The binder covered a largely helical face of bacterial 6,7-dimethyl-8-ribityllumazine synthase, where a patch of nonpolar side chains adjoins an exposed strand and several polar loop residues. All structures and effects on binding were predicted by computer rather than measured.

Target sequence: MRKLAIVVSEFNSLITDKMLEGALEEAYAQGLKDSQICIKKVPGAVELPYAAKLLAETKEFDAIVLLGCVIRGETDHYDYVCDQVSYGTQKVMHQYNLPVIFGILTTHNKEQALERVGGKKGHKGKYSIQAAITMAKMKKDILEQGV

Starting minibinder, 94 residues: GKKKYSEEELQKLFDEIMKELKELRKKMKDFMFKENKPDFEDTEENKEEAEELKRQFQRLFEASKKFLKLFPKKKREEFFLAIQFMVYFMYYNR

Here is the predicted structure of the unmutated complex.
């Protein structure tokens, strides 16, 4: 992997900061250096797909990881926001034939989100990095070598 | 080694692989939708369902892998796009 982009939503920063911390820890454990990681911040989850599109257009990245947290009790349009972000992520992935990892927590409460950023349900940030690196490698193997 | 497949045979093979991927992807999405409901319980049955879906993908991917080099790059791109969600599901922890 040459370069990885991480876009982090600032809404629910208690959760998303933990997501970013675990994501960076995993990226370094996988052997990525600071120069290979580009971090961008956006106000909320709905901005994540647009930021991914802008980064994909530069053609500098082998994968993009989107980190965000949408909690049902904190928005009147939870289902709509989740659908919008999922659809937007898929569009960027297909338009640029690029791994764009949906590392966004969509939970019913803050306790469920905390469980998934270093609690008993694992770490969404770390899993998203693992998926990104795996998909970047698979893309190369499948498209260049037919494996 | 050279296995001789007609163009028609290769197309049918590709179509079957993509059909199986689409069906498995739907099962994985349905599971994640269920998992996001407020009343979802982390039962042994639900854990085993997730693990079985992962095993089904691994088997399908391994079975498909030996044929990928027989397909043109454009079809390999279509295959790559089709599996992205499933690879993410392999790293899903619930």
């Amino acid at each position: 992997m040459r370069k990885l982009a991480i876009v982090v939503s600032e809404f629910n920063s208690l959760i998303t900061d933990k997501m970013l911390e675990g994501a960076l820890e995993e990226a370094y454990a996988q052997g990525l250096k600071d120069s290979q990681i580009c971090i961008k911040k956006v106000p909320g989850a709905v901005e994540l797909p647009y930021a991914a599109k802008l980064l994909a257009e530069t053609k500098e990245f082998d994968a993009i990881v989107l980190l965000g947290c949408v909690i049902r009790g904190e928005t009147d349009h939870y289902d709509y926001v989740c659908d919008q972000v999922s659809y937007g992520t898929q569009k960027v992935m297909h338009q640029y034939n690029l791994p764009v990892i949906f590392g966004i927590l969509t939970t019913h409460n803050k306790e469920q989100a905390l469980e998934r950023v270093g609690g008993k349900k694992g770490h969404k940030g770390k899993y998203s990095i693992q998926a990104a690196i795996t998909m970047a490698k698979m893309k190369k193997d499948i498209l260049e070598q037919g494996v | 080694g050279k296995k001789k497949y007609s163009e028609e045979e290769l197309q049918k093979l590709f179509d079957e692989i993509m059909k199986e991927l689409k069906e498995l992807r739907k099962k994985m999405k349905d599971f994640m939708f269920k998992e996001n409901k407020p009343d979802f319980e982390d039962t042994e049955e639900n854990k085993e369902e997730a693990e079985e879906l992962k095993r089904q993908f691994q088997r399908l991917f391994e079975a498909s892998k030996k044929f990928l080099k027989l397909f043109p790059k454009k079809k390999r791109e279509e295959f790559f796009l089709a599996i992205q969600f499933m690879v993410y599901f392999m790293y899903y922890n619930r």

The binder's third helix supplied most of the starting interface, laying Phe80 and Val87 against target Met135 and Met138. The end of its first helix and the following loop reached target His108 and Lys121.

The first step, I83K/Q84L/Y91K, altered the third helix. Ile83 had grazed target Met138 and Ile142, Gln84 had rested against Met93 and Met135, and Tyr91 had contacted Tyr127, Gln130 and Ala131 while hydrogen bonding to Thr134. The variant was predicted to leave the binder far less able to bind than the starting design, which remained the current lead. No reliable complex emerged. Lysines may have suited this partly nonpolar surface poorly, but the substitutions were not separated.

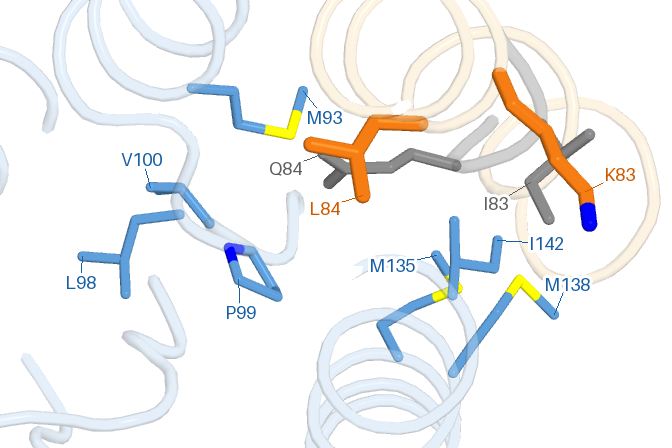
Q84L and I83K near target Met93, Met135, Met138 and Ile142, with old side chains gray, new ones orange and target residues blue. Throughout, dashed lines are the polar contacts of just the one model drawn; the text follows the consensus of the predictions, so the two can differ.

R76Y replaced a third-helix arginine that lay against target Ile142 and hydrogen bonded to the backbone of Ile142 and Leu143. Versus the current lead, it was predicted to bind far worse, and the binder could not be placed with confidence. Tyrosine probably could not reproduce the way arginine's flexible, positively charged side chain engages neighboring backbone carbonyls.

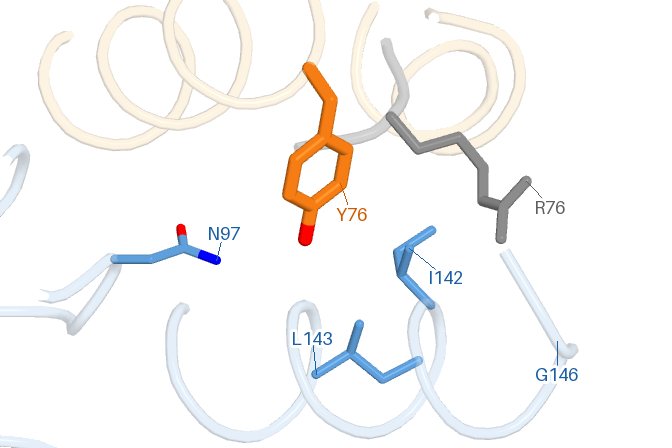
R76Y near target Ile142 and Leu143.

K37T/K73F/R76F changed the same arginine along with loop residue Lys37 and third-helix Lys73, which had brushed target His108 and Leu143, respectively. The computed outcome was strongly negative for binding, again without a dependable bound arrangement. Loss of the arginine's hydrogen bonds would fit both aromatic replacements, although the lysine substitutions may have contributed.

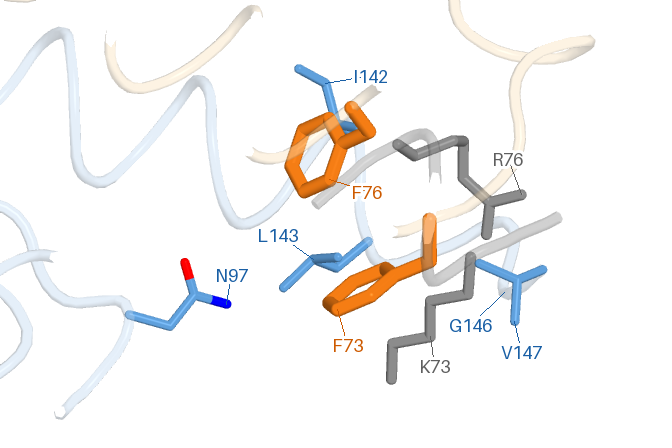
R76F and K73F near target Ile142, Leu143 and Val147.

K37S changed only the loop lysine at the edge of target His108. The variant was expected to leave the binder about as able to bind as before, and was not retained. Ser37 made no lasting contact, while binder Arg94 settled against target Tyr127. The lysine apparently contributed little.

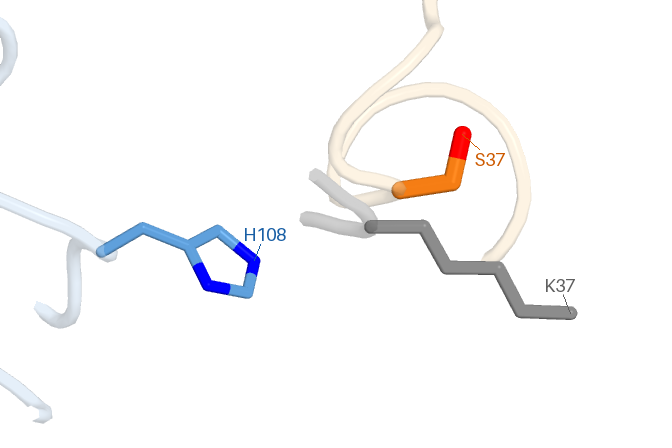
K37S beside target His108.

K65L replaced a second-helix lysine that had no persistent contact with the target. Versus the current lead, it was predicted to bind about equally well and was set aside. Leu65 also stayed out of the interface, which probably explains the tolerance. Contacts gained elsewhere, from binder Leu81 to target Met93 and binder Arg94 to target Tyr127, brought no evident benefit.

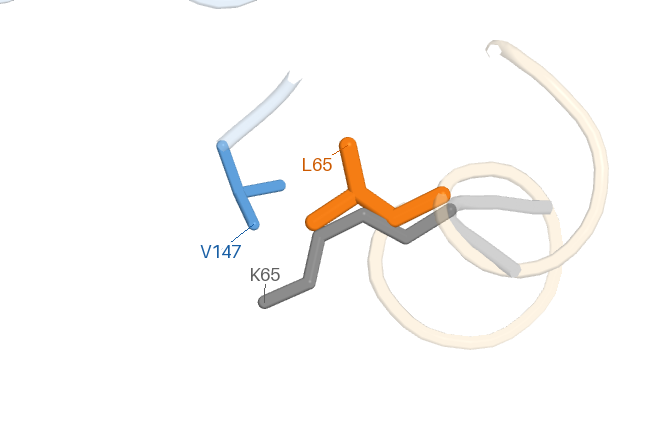
K65L with target Val147.

Y88E altered a third-helix tyrosine that rested on target Ile101 and hydrogen bonded to Lys124 and the Phe102 backbone. The computed outcome was strongly positive for binding, and the variant became the current lead. Glu88 kept only the Ile101 contact, but hydrogen bonds appeared elsewhere: binder Asn36 reached the target Thr106 backbone, the Asn36 backbone reached target Gln112, and binder Glu77 reached target Asn97. Replacing the bulky ring with a flexible polar side chain may have let the whole binder seat better.

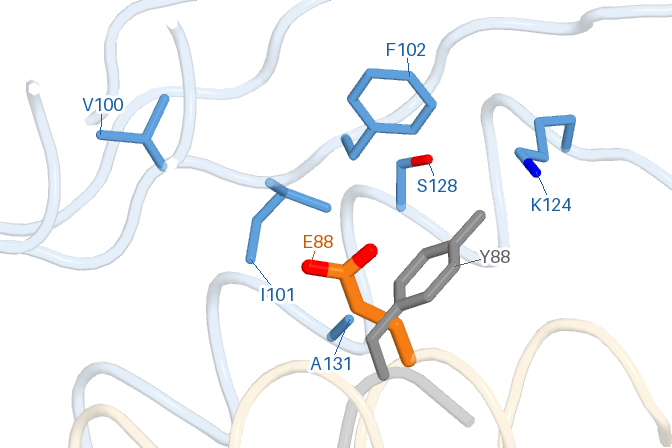
Y88E near target Ile101, Phe102 and Lys124.

N36H/F80H/E88L changed Asn36, with its bonds to target Thr106, His108 and Gln112; Phe80, nestled among target Pro99, Met135, Met138, Lys139 and Ile142; and Glu88, on target Ile101. The variant was predicted to leave the binder less able to bind. His36 lost the Thr106 bond, Leu88 still touched Ile101, and His80 kept its neighbors while adding bonds to the Met135 and Lys139 backbone. The lost bond, a polar ring in a nonpolar site or the missing carboxylate could each have been responsible.

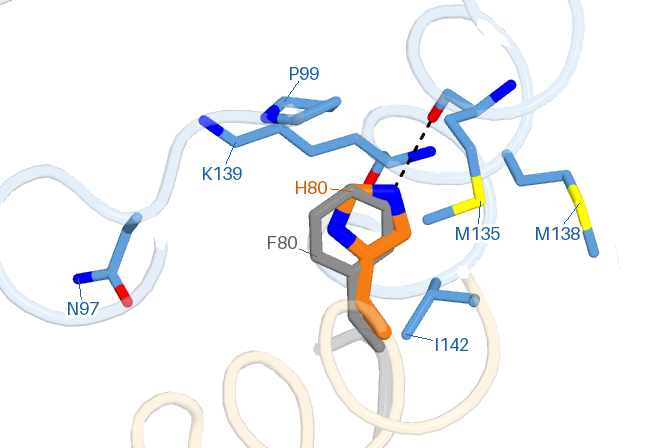
F80H among target Pro99, Met135, Met138, Lys139 and Ile142.

E35L replaced a first-helix glutamate in marginal contact with target Arg116. Versus the current lead, it was predicted to bind worse. Leu35 found no stable partner, and neighboring Asn36 lost its bonds to target Thr106 and Gln112. The glutamate may have helped position this end of the helix, perhaps through attraction to the arginine.

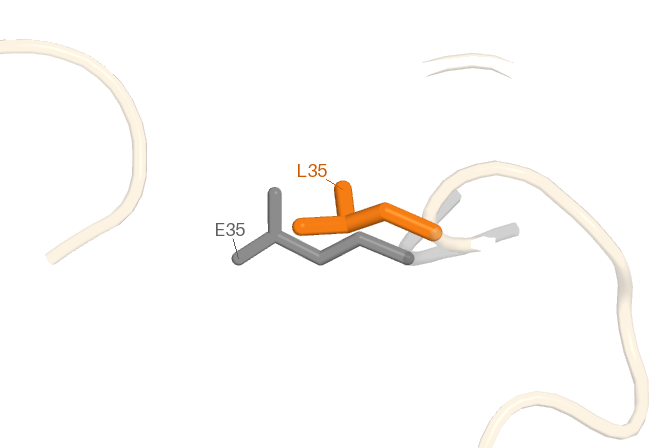
E35L on the binder, with no target residue close enough to be drawn.

N36T/F61L/L81F combined another substitution of Asn36 with changes to second-helix Phe61, which touched target Met138, and third-helix Leu81, which touched target Met93, His94 and Asn97. The computed outcome was negative for binding. Leu61 and Phe81 kept those partners, but Thr36 retained only its backbone bond to target His108, and binder Glu77 no longer lay against target Asn97. Weaker anchoring at position 36 was a plausible cause, though not an isolated one.

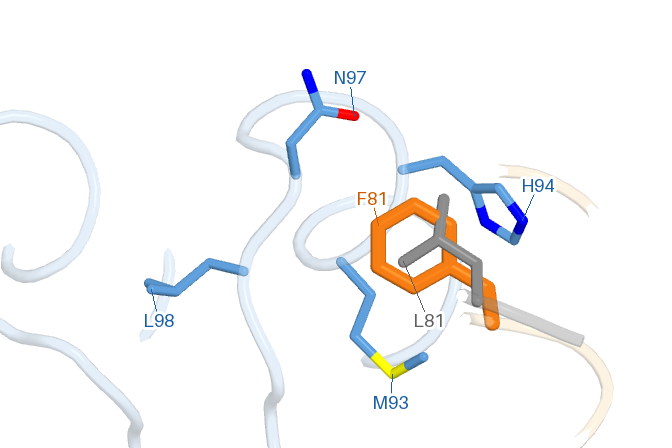
L81F near target Met93, His94 and Asn97.

D42H/E77H/L81F repeated the Leu81 substitution and replaced two acids: loop residue Asp42, salt bridged to target Lys121, and Glu77, bonded to target Asn97 and touching Leu143. The variant was expected to leave the binder far less able to bind. Both histidines stayed beside those partners, but the salt bridge and hydrogen bond disappeared, as did contact between binder Gln84 and target Ile101. Mostly neutral histidine was probably a poor stand-in for carboxylate, although Phe81, with unchanged partners, could not be excluded.

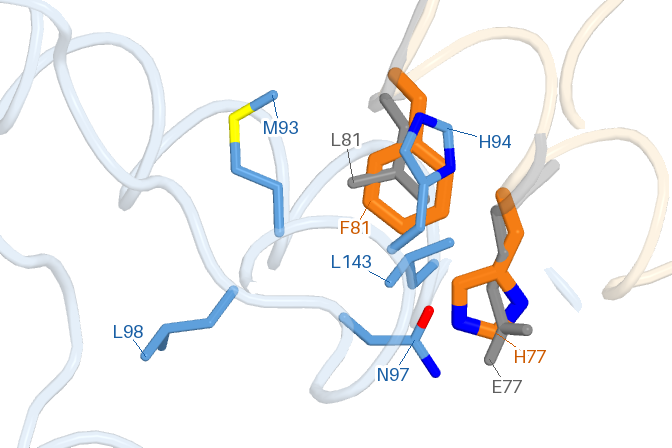
L81F and E77H near target Met93, His94, Asn97 and Leu143.

E88T shortened the side chain lying on target Ile101. Versus the current lead, it was predicted to bind far worse. Thr88 lost that contact and only skimmed target Ala131, suggesting that it was too short to reach the strand. Its branching near the backbone may also have suited the helix poorly.

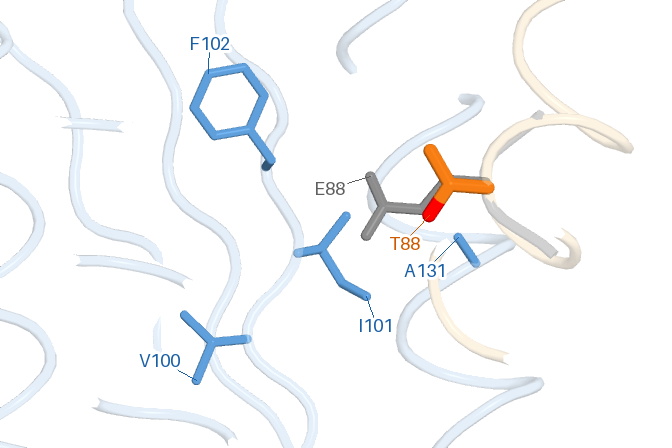
E88T near target Ile101, Phe102 and Ala131.

K73L/Y92F/R94Q changed both ends of the third-helix region. Lys73 had brushed target Leu143, and terminal Arg94 had rested on target Tyr127. Tyr92 had contacted target Lys124 and Tyr127 and hydrogen bonded to Ser128 and the Phe102 backbone. The computed outcome was positive for binding, and all three substitutions joined Y88E in the current lead. Leu73 sat against Leu143, Phe92 lay against Lys124, Tyr127 and Ser128 without the hydroxyl's bonds, and Gln94 kept Tyr127 while bonding to target Gln130. In this complex, binder Glu88 bonded to the Phe102 backbone. Better nonpolar fit and rearranged hydrogen bonds may both have helped, but no single substitution could be credited.

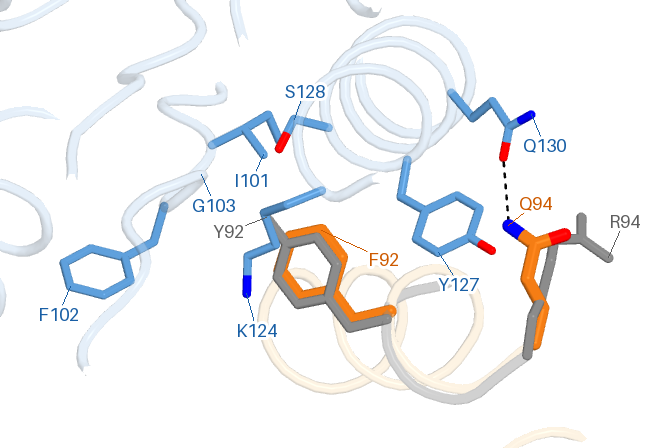
Y92F and R94Q near target Phe102, Lys124, Tyr127, Ser128 and Gln130.

E35Y placed an aromatic ring where the glutamate had lightly touched target Arg116. The variant was predicted to leave the binder less able to bind. Tyr35 bonded to Arg116 through its backbone and leaned on target Lys121, but binder Asp42 lost its salt bridge to that lysine. The bonds from binder Asn36 and Glu88 to the target backbone also vanished. As with leucine here, disturbance of existing polar contacts was the likely cost, despite some new contacts elsewhere.

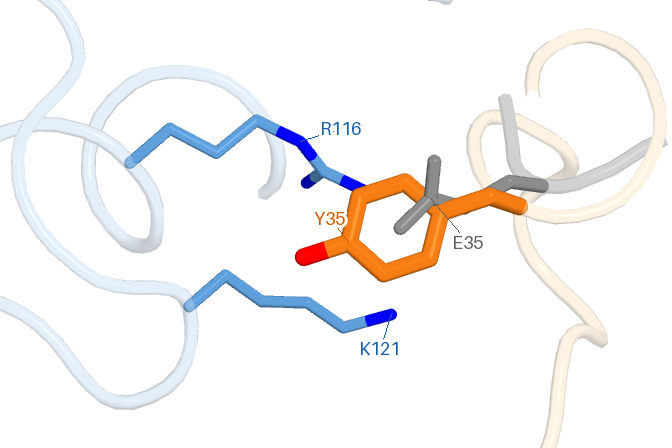
E35Y near target Arg116 and Lys121.

F80L reduced the side chain that sat among target Pro99, Met135, Met138, Lys139 and Ile142. Versus the current lead, it was predicted to bind about equally well and was not adopted. Leu80 gave up Pro99 and Ile142, kept the others and reached Leu143, suggesting that a nonpolar side chain could serve here without being aromatic.

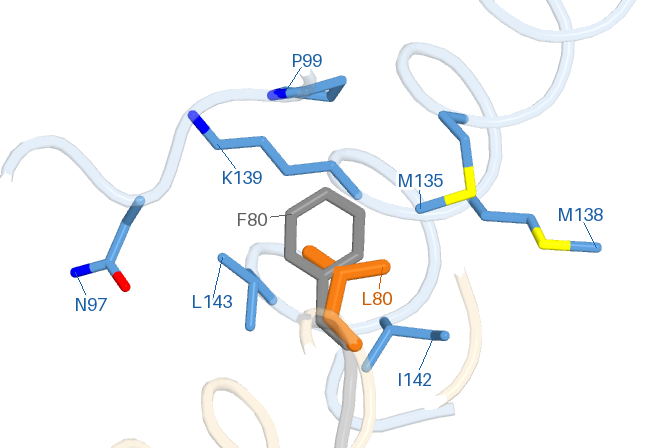
F80L among target Pro99, Met135, Met138, Lys139, Ile142 and Leu143.

E88I replaced the glutamate that now both touched target Ile101 and bonded to the Phe102 backbone. The computed outcome was negative for binding. Ile88 preserved the Ile101 contact but could not form the hydrogen bond, and binder Gln84 lost its own contact with Ile101. Together with the tyrosine, leucine and threonine variants, this suggested a preference for a long, slender side chain with a polar tip.

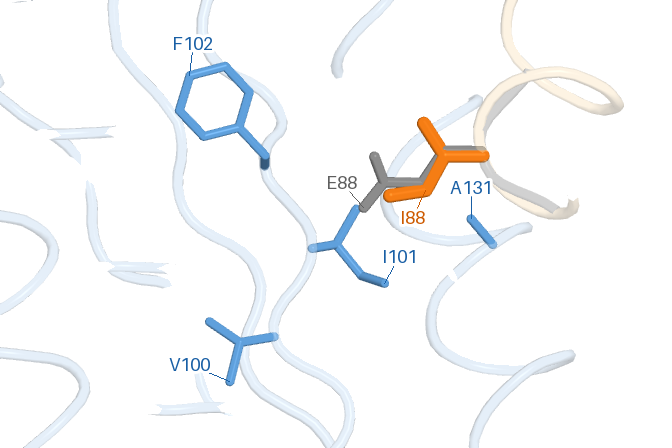
E88I near target Ile101 and Phe102.

The best design overall carried K73L/Y88E/Y92F/R94Q. It was predicted to bind far better than the starting design, and its interface was modelled with confidence.

Final sequence: GKKKYSEEELQKLFDEIMKELKELRKKMKDFMFKENKPDFEDTEENKEEAEELKRQFQRLFEASKKFLKLFPLKKREEFFLAIQFMVEFMYFNQ

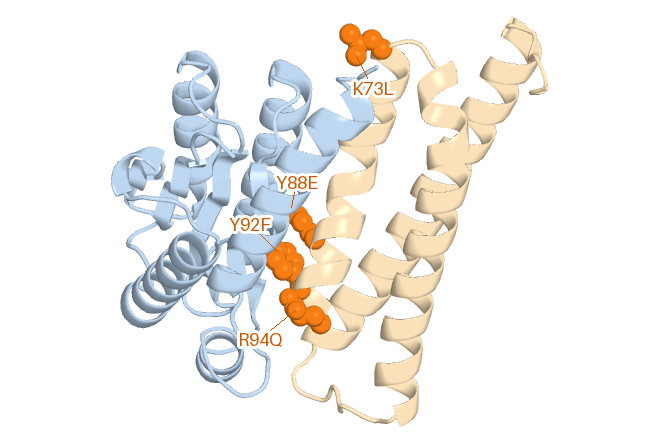
The final complex, with the target pale blue, the binder pale orange and the K73L/Y88E/Y92F/R94Q side chains as orange spheres.

The predictions favored a binder helix with a nonpolar face secured by polar contacts. Binder Phe61, Phe79, Phe80 and Val87 covered the target patch around Met135, Met138 and Ile142, with leucine also tolerated at position 80. Single substitutions gave the clearest support to binder Glu88 beside the target's Ile101 and Phe102, Arg76 at the backbone of target Ile142 and Leu143, and Glu35 near target Arg116. Combined substitutions gave less direct support to keeping binder Asn36, Asp42, Glu77, Gln84 and Tyr91 for their polar contacts, and to placing nonpolar Leu73 and Phe92 with a hydrogen-bonding Gln94 at the margins. The predictions disfavored aromatic residues at binder position 76, bulky, short or purely nonpolar residues at 88, and leucine or tyrosine at 35, and added contacts did not reliably make up for lost hydrogen bonds or a broken salt bridge.